# Edits to a nanobody directed at a DUF4376 domain-containing protein

The target was a DUF4376 domain-containing protein from Campylobacterales.

Target sequence: MPKGKKTIIKDIKLLDNDEIIINGKEYVILENTKDIQTAKTMKISSNGNRILRFEDEKKKATIDVKREINIFKVTFIDKERAKKFNKDNDKKWILENDKKELIATANSFIKAREILAKLQDKKSENYEKQIGTTIFFYIEY

Starting nanobody, numbered sequentially along the chain: QVQLQESGGGLVQPGGSLRLSCAASGSISSIILVGWYRQPPGKQREWVATILDDGTTTYADSVKGRFAISRDNAKNTVYLQMNDLKPEDTAVYYCNAFGGGVNSWGQGTQVTVSS

Co-folded model of the target and the binder:
Amino acid sequence: MPKGKKTIIKDIKLLDNDEIIINGKEYVILENTKDIQTAKTMKISSNGNRILRFEDEKKKATIDVKREINIFKVTFIDKERAKKFNKDNDKKWILENDKKELIATANSFIKAREILAKLQDKKSENYEKQIGTTIFFYIEY
Amino acid sequence: QVQLQESGGGLVQPGGSLRLSCAASGSISSIILVGWYRQPPGKQREWVATILDDGTTTYADSVKGRFAISRDNAKNTVYLQMNDLKPEDTAVYYCNAFGGGVNSWGQGTQVTVSS
Repeated sequence: MPKGKKTIIKDIKLLDNDEIIINGKEYVILENTKDIQTAKTMKISSNGNRILRFEDEKKKATIDVKREINIFKVTFIDKERAKKFNKDNDKKWILENDKKELIATANSFIKAREILAKLQDKKSENYEKQIGTTIFFYIEY
Repeated sequence: QVQLQESGGGLVQPGGSLRLSCAASGSISSIILVGWYRQPPGKQREWVATILDDGTTTYADSVKGRFAISRDNAKNTVYLQMNDLKPEDTAVYYCNAFGGGVNSWGQGTQVTVSS
């Protein structure tokens, strides 16, 4: 991680569902971290525009966060790969030439999984009627 | 089969507003999601906003705070309220309905933001 700048923490609030609010901005916690909710000064560094590291110098603790989790729809070209994905949900079955569209975002893993579960309820009458077995959904963070 | 028809597009100045409608020929109350997508000139189609059957809404970063998606089940219509429009919002806007045995697209409505 690049060397961060110190930032005064005006407000830090840990939410349920792996979310944290830091100075009024919502983030998804990516890494298990020590509790730094009481920190008054933190270094903020960025690994590009997607992962932010907040670091409490006194406690030598870090929090890595991300702003959004993406939910994608994939339409498989190959029905056999679709069947394999349906079985294990492993993203290795999704290839570059499969059609992928972003369809939603979420600010927590729990919320992302709730959206995903609704879309991929395999026992639902709606799932079985969703144009066969080549359309599935996945999250990416 | 559900047929979708978008309307409400047009020419508008930057900072202006438009409300798009996606009218369905059948009930959309059992549809799992309805989404708005847009295709800018010479670019691939991109996601704009989604409303789920429970009323949950999500938005692309580029439109958060400016666009609002809503749904009127009695009219079988989904709306996209677009405020503070920018030249970058110029595109053909499509709606898509998915779920309940449906995967339908409309034919699109043109939105042009130009001074």

All structures and outcomes below were predicted computationally, and none was tested by experiment.

## Candidate 1: Phe32 and Trp101

With phenylalanine in place of Ile32 and tryptophan in place of Gly101, the binder's predicted hold on the target loosened. In CDR1, Ile32 had rested against target Lys118, Leu119 and Asn126, whereas Phe32 met Ile131. Trp101 reached target Asn126, but binder Asp53 lost its salt bridge to target Lys118. The new contacts apparently did not repay these losses.

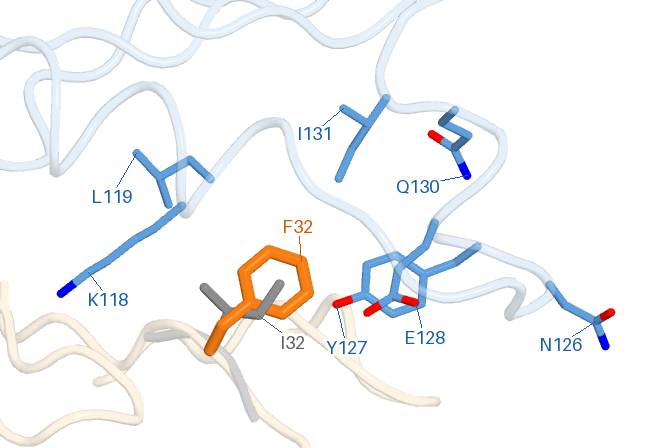
Phenylalanine (orange) in place of Ile32 (gray), with target residues including Lys118, Leu119 and Ile131 in blue. Here and below, any dashes link polar atoms that lie close in one sampled model; the text counts only contacts that most of the models share.

## Candidate 2: Phe52, Tyr54 and Leu102

After phenylalanine was put in place of Leu52, tyrosine in place of Asp54 and leucine in place of Val102, predicted affinity was far lower. No reliable binding arrangement emerged. Leu52 had lain against Ile115 on a target helix, where aromatic rings in CDR2 may have been too bulky.

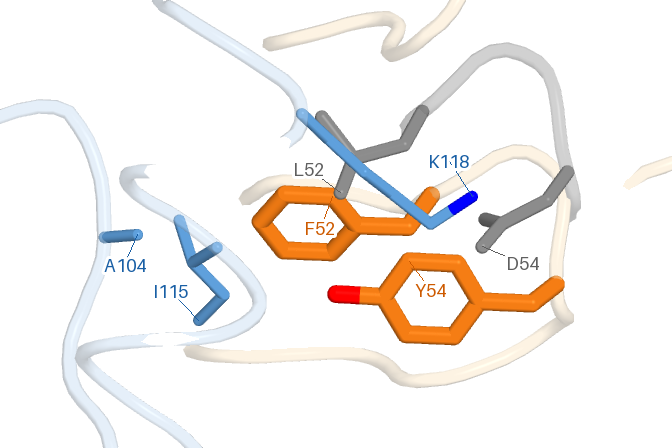
Binder edits Phe52 and Tyr54, with target Ala104, Ile115 and Lys118.

## Candidate 3: Ile33 and Leu98

The variant with isoleucine in place of Leu33 and leucine in place of Phe98 was predicted to bind more tightly than the starting design. Ile33 kept target Leu119 but gave up Ile103, which binder Leu98 now contacted alongside target Phe137. Leucine may have fitted these nonpolar strand residues better than a ring. Binder Tyr37, Thr50 and Asn103 also gained contacts, and both edits were carried forward.

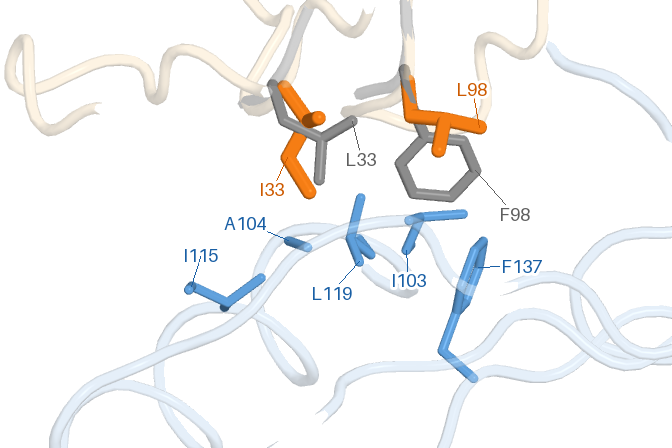
Binder edits Ile33 and Leu98, with target Ile103, Leu119 and Phe137 and the old binder overlaid on the new pose.

## Candidate 4: Glu32 and Gln53

With glutamate in place of Ile32 and glutamine in place of Asp53, the modelled hold weakened. Ile32 had packed against target Lys118 and Leu119, but Glu32 only grazed the lysine despite its opposite charge. Neutral Gln53 lost the salt bridge to that lysine, so both edits probably cost something.

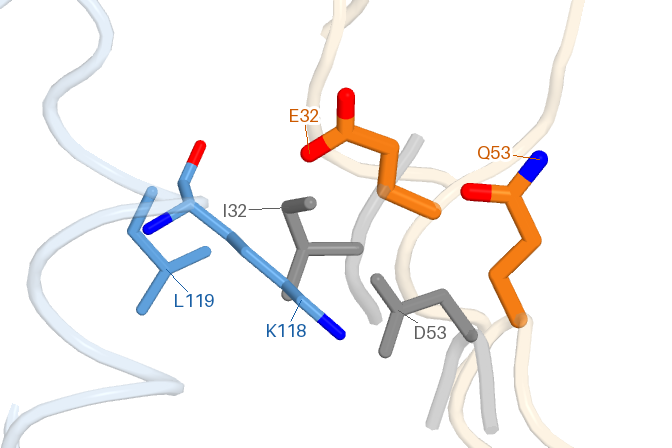
Binder edits Glu32 and Gln53, with target Lys118 and Leu119.

## Candidate 5: Lys32, Val54 and Ala101

After lysine was put in place of Ile32, valine in place of Asp54 and alanine in place of Gly101, computed affinity was lower. The binder docked differently, with Lys32 against target Phe109 and Tyr141, Val54 against target Glu31, and Ala101 against target Phe85 and Asn89. Adding a positive charge near target Lys118 and removing the salt bridge from Asp54 to target Lys111 may have disfavored the original site.

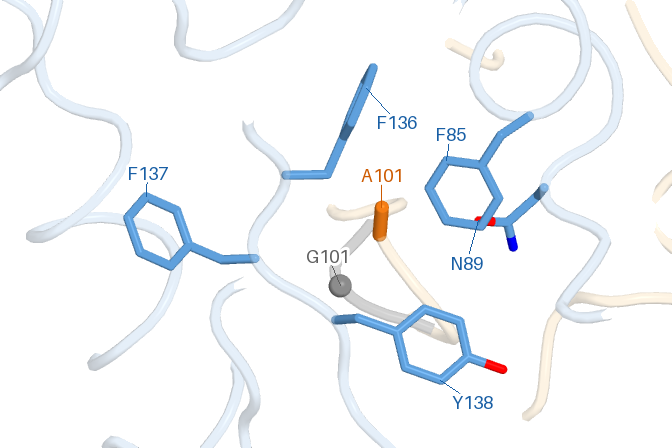
Binder edit Ala101, with target Phe85 and Asn89 and the old binder overlaid on the new pose.

## Candidate 6: Glu32 and Phe33

The variant with glutamate in place of Ile32 and phenylalanine in place of Ile33 was predicted to bind far less tightly than the running best. Its position on the target was uncertain. Both isoleucines had contacted target Leu119. Because candidate 4 had still docked with Glu32, crowding by Phe33 plausibly added to the damage.

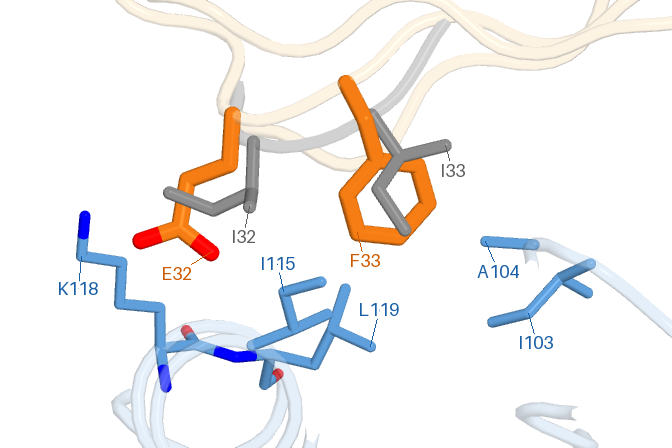
Binder edits Glu32 and Phe33 overlaid on the earlier pose, with target Ile103, Lys118 and Leu119.

## Candidate 7: Ala58 and Thr102

With alanine in place of Thr58 and threonine in place of Val102, the predicted hold loosened greatly, and the binder could not be placed reliably. Thr58 had only brushed target Ala104 and Thr105, as Val102 had target Tyr127 and Ile131. Such faint contacts did not explain so large a loss.

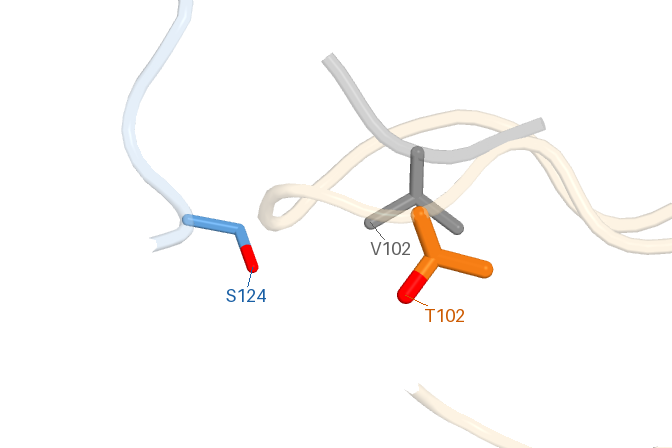
Binder edit Thr102 overlaid on the earlier pose, with target Ser124.

## Candidate 8: Asn33, Arg52 and Ile98

After asparagine was put in place of Ile33, arginine in place of Leu52 and isoleucine in place of Leu98, expected affinity was far lower. No dependable complex was obtained. The replaced residues had together covered target Leu119, Ile115, Ile103 and Phe137, a nonpolar surface that would probably offer an amide or a charge little in return for shedding water.

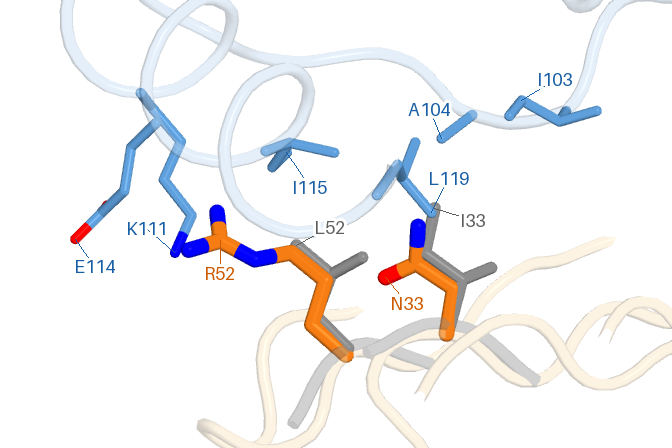
Binder edits Asn33 and Arg52 overlaid on the earlier pose, with target Ile103, Ile115 and Leu119.

## Candidate 9: Phe98 and Ser99

The variant with phenylalanine in place of Leu98 and serine in place of Gly99 was computed to bind far less tightly than the running best. Its docking was unresolved. Leu98 had contacted target Ile103 and Phe137, while Gly99 had skimmed target Leu119. The starting design had accommodated Phe98, which pointed toward Ser99 or the pairing of Phe98 with Ile33.

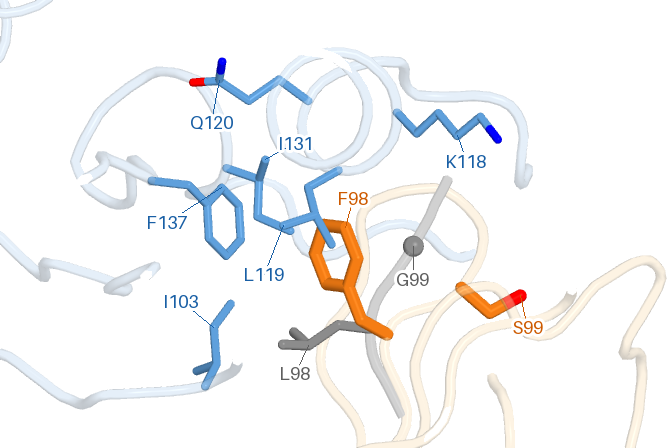
Binder edits Phe98 and Ser99 overlaid on the earlier pose, with target Ile103, Leu119 and Phe137.

## Candidate 10: Trp54, Trp59 and Glu100

With tryptophan in place of both Asp54 and Tyr59, and glutamate in place of Gly100, the modelled hold weakened sharply. No trustworthy pose remained. Tyr59 had made no consistent contact, so likelier causes were losing the salt bridge from Asp54 to target Lys111 and bringing Glu100 near the like charge of target Asp121.

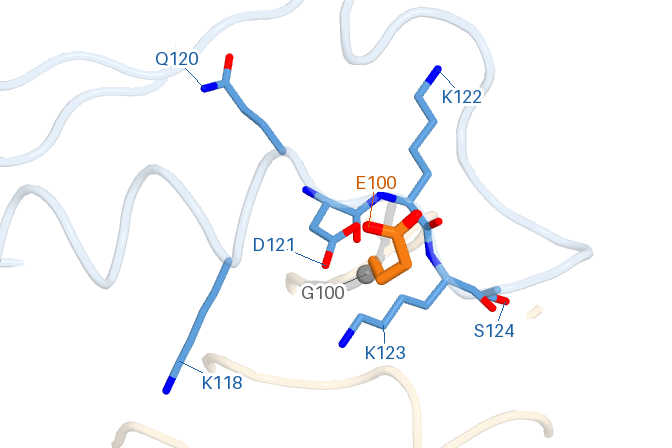
Binder edit Glu100 overlaid on the earlier pose, with target Lys118, Asp121 and Ser124.

## Candidate 11: Ile52 and Glu53

After isoleucine was put in place of Leu52 and glutamate in place of Asp53, predicted affinity was lower. Both positions kept their target partners, Ile115 and Lys118 respectively. However, binder Tyr37 lost its contact with target Glu101, and binder Trp47 its hydrogen bond to the backbone of target Ile103. Even these conservative edits seemed to disturb the seating of the framework.

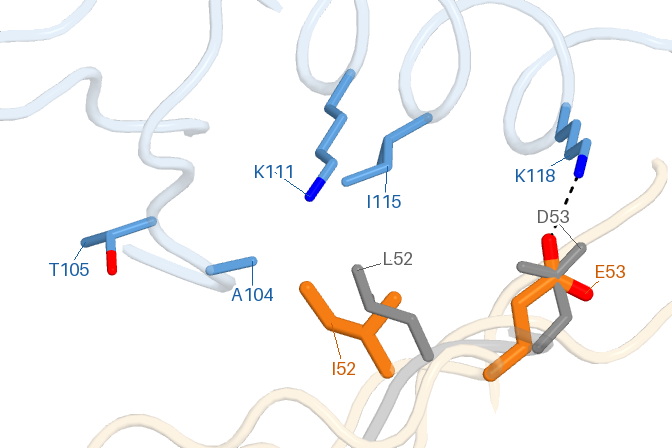
Binder edits Ile52 and Glu53, with target Ile115 and Lys118.

## Candidate 12: Met52 and Pro102

The variant with methionine in place of Leu52 and proline in place of Val102 was predicted to bind far less tightly than the running best. Met52 reached target Lys111 as well as Ile115, while Pro102 made no lasting contact. The binder shifted, and its Tyr37 and Arg45 lost their interactions with target Glu101. The longer side chain or a stiffened CDR3 could have displaced it.

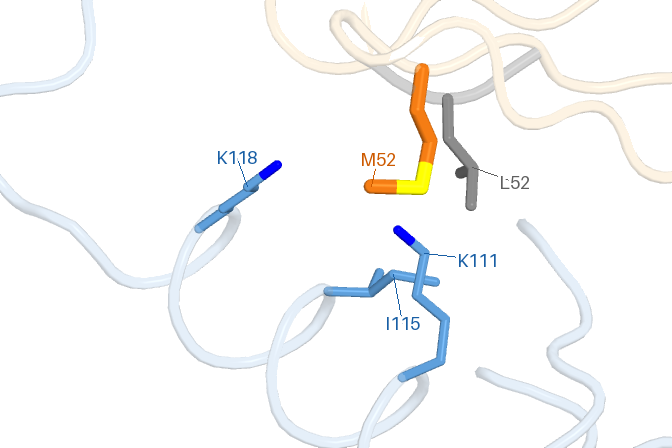
Binder edit Met52, with target Lys111, Ile115 and Lys118.

## Candidate 13: Met58 and Glu103

With methionine in place of Thr58 and glutamate in place of Asn103, the predicted hold tightened. Met58 packed against target Ala104 and Thr105, which threonine had scarcely reached. Asn103 had hydrogen-bonded to target Glu128, whereas Glu103 formed a salt bridge with target Lys73, lay against Ile135 and made a backbone hydrogen bond to Gln130. Fuller packing and charge pairing may both have helped, and the two edits joined the running best.

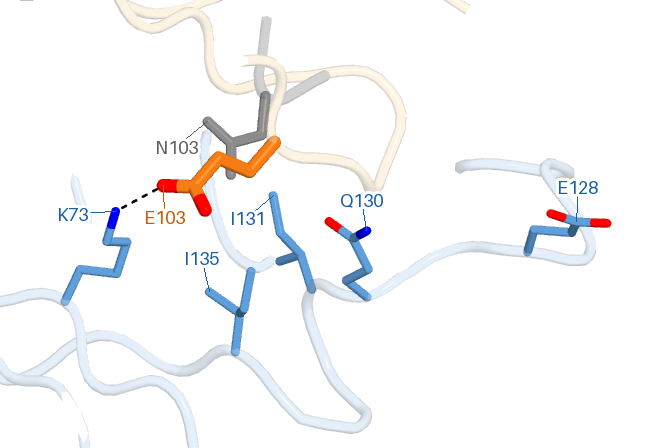
Binder edit Glu103, with target Lys73, Glu128, Gln130 and Ile135.

## Candidate 14: Leu33, Val52 and Met102

After leucine was restored in place of Ile33, with valine in place of Leu52 and methionine in place of Val102, computed affinity was higher. Leu33 contacted target Ile115 as well as Leu119, and the smaller Val52 retained target Ile115. Met102 settled against target Asn126 and Gln130, in a loop that valine had only grazed, and binder Gly100 gained a backbone hydrogen bond with that asparagine. Closer pairing of the loops may have contributed, and all three edits were kept.

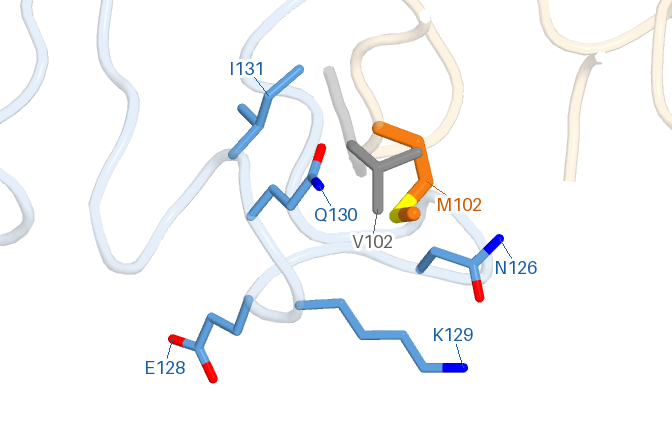
Binder edit Met102, with target Asn126, Gln130 and Ile131.

## Candidate 15: Glu58 and Tyr101

The variant with glutamate in place of Met58 and tyrosine in place of Gly101 was expected to bind far less tightly than the running best. It found no convincing placement. Met58 had covered target Ala104, Thr105, Ala106 and Ile115, a largely nonpolar patch probably unsuited to a charge. Tyrosine may also have disrupted the backbone hydrogen bond between Gly101 and target Ile131.

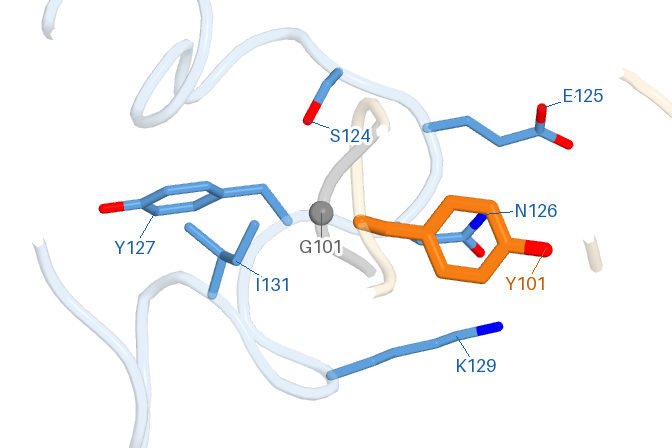
Binder edit Tyr101 overlaid on the earlier pose, with target Asn126, Tyr127 and Ile131.

## Candidate 16: Met98 and Arg100

With methionine in place of Leu98 and arginine in place of Gly100, the modelled hold loosened greatly. Met98 kept target Phe137 and added Lys73 and Ile103. Arg100 hydrogen-bonded to the target backbone at Ala117 and Lys118. Yet the backbone bonds from binder positions 100 and 101 to target Asn126 and Ile131 disappeared, suggesting that they mattered more than the added contacts.

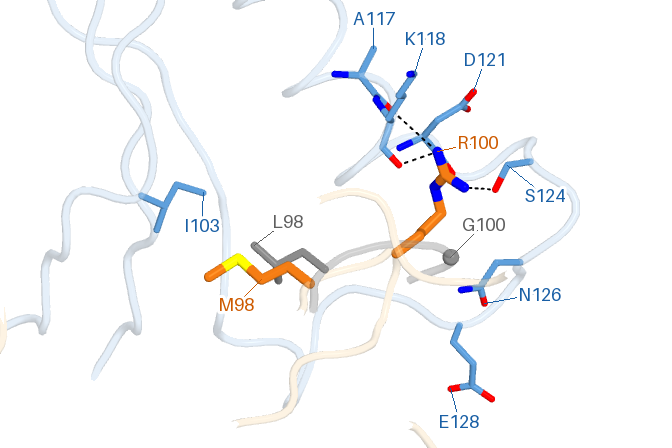
Binder edits Met98 and Arg100, with target Ile103, Ala117, Lys118 and Asn126.

## Candidate 17: Ala100 and Asp101

After alanine was put in place of Gly100 and aspartate in place of Gly101, predicted affinity was lower. The backbone bonds to target Asn126 and Ile131 gave way to glancing contacts, and binder Met102 and Glu103 lost their interactions with target Gln130. Glycine permits backbone angles that other residues resist, which this close approach may have required.

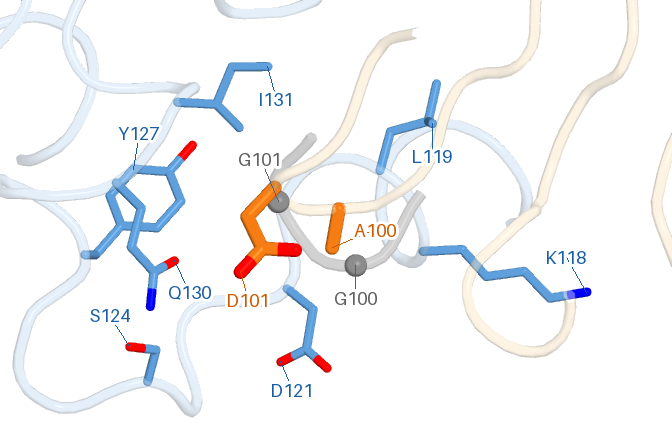
Binder edits Ala100 and Asp101, with target Lys118, Asp121, Gln130 and Ile131.

## The final design and what the predictions favored

Candidate 14 was the best overall, with far stronger predicted binding than the starting nanobody. It carried Val52, Met58, Leu98, Met102 and Glu103, and position 33 had returned to its original leucine.

Final sequence: QVQLQESGGGLVQPGGSLRLSCAASGSISSIILVGWYRQPPGKQREWVATIVDDGTTMYADSVKGRFAISRDNAKNTVYLQMNDLKPEDTAVYYCNALGGGMESWGQGTQVTVSS

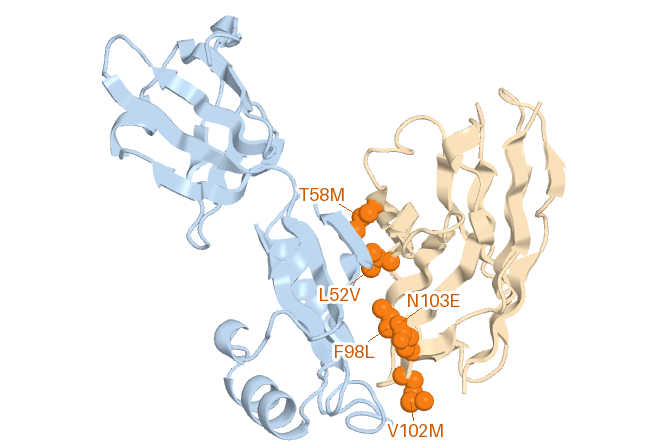
The final complex, with the target pale blue, the binder pale orange and side chains that differ from the start as orange spheres.

The predictions favored nonpolar, nonaromatic side chains over the target's helix and strands. Binder Ile32, Leu33 and Val52 covered target Ile115 and Leu119, Met58 spanned target Ala104 to Ala106, and Leu98 met target Phe137. Charges were paired around this core, with binder Arg45, Asp53, Asp54, Lys64 and Glu103 facing target Glu101, Lys118, Lys111, Glu68 and Lys73 respectively. Binder Tyr37, Trp47 and Thr50, which were never edited, engaged the strand around target Ile103. In CDR3, the favored arrangement was glycine at 100 and 101, bonded backbone to backbone with the target loop, beside methionine at 102.

Because edits always came in groups, individual preferences remained inferences. Within that limit, the predictions argued against charged or aromatic residues at binder positions 32 and 52, a polar or aromatic residue at 33, alanine or glutamate at 58, replacing Asp53 or Asp54, and adding side chains to the glycines at 99 to 101.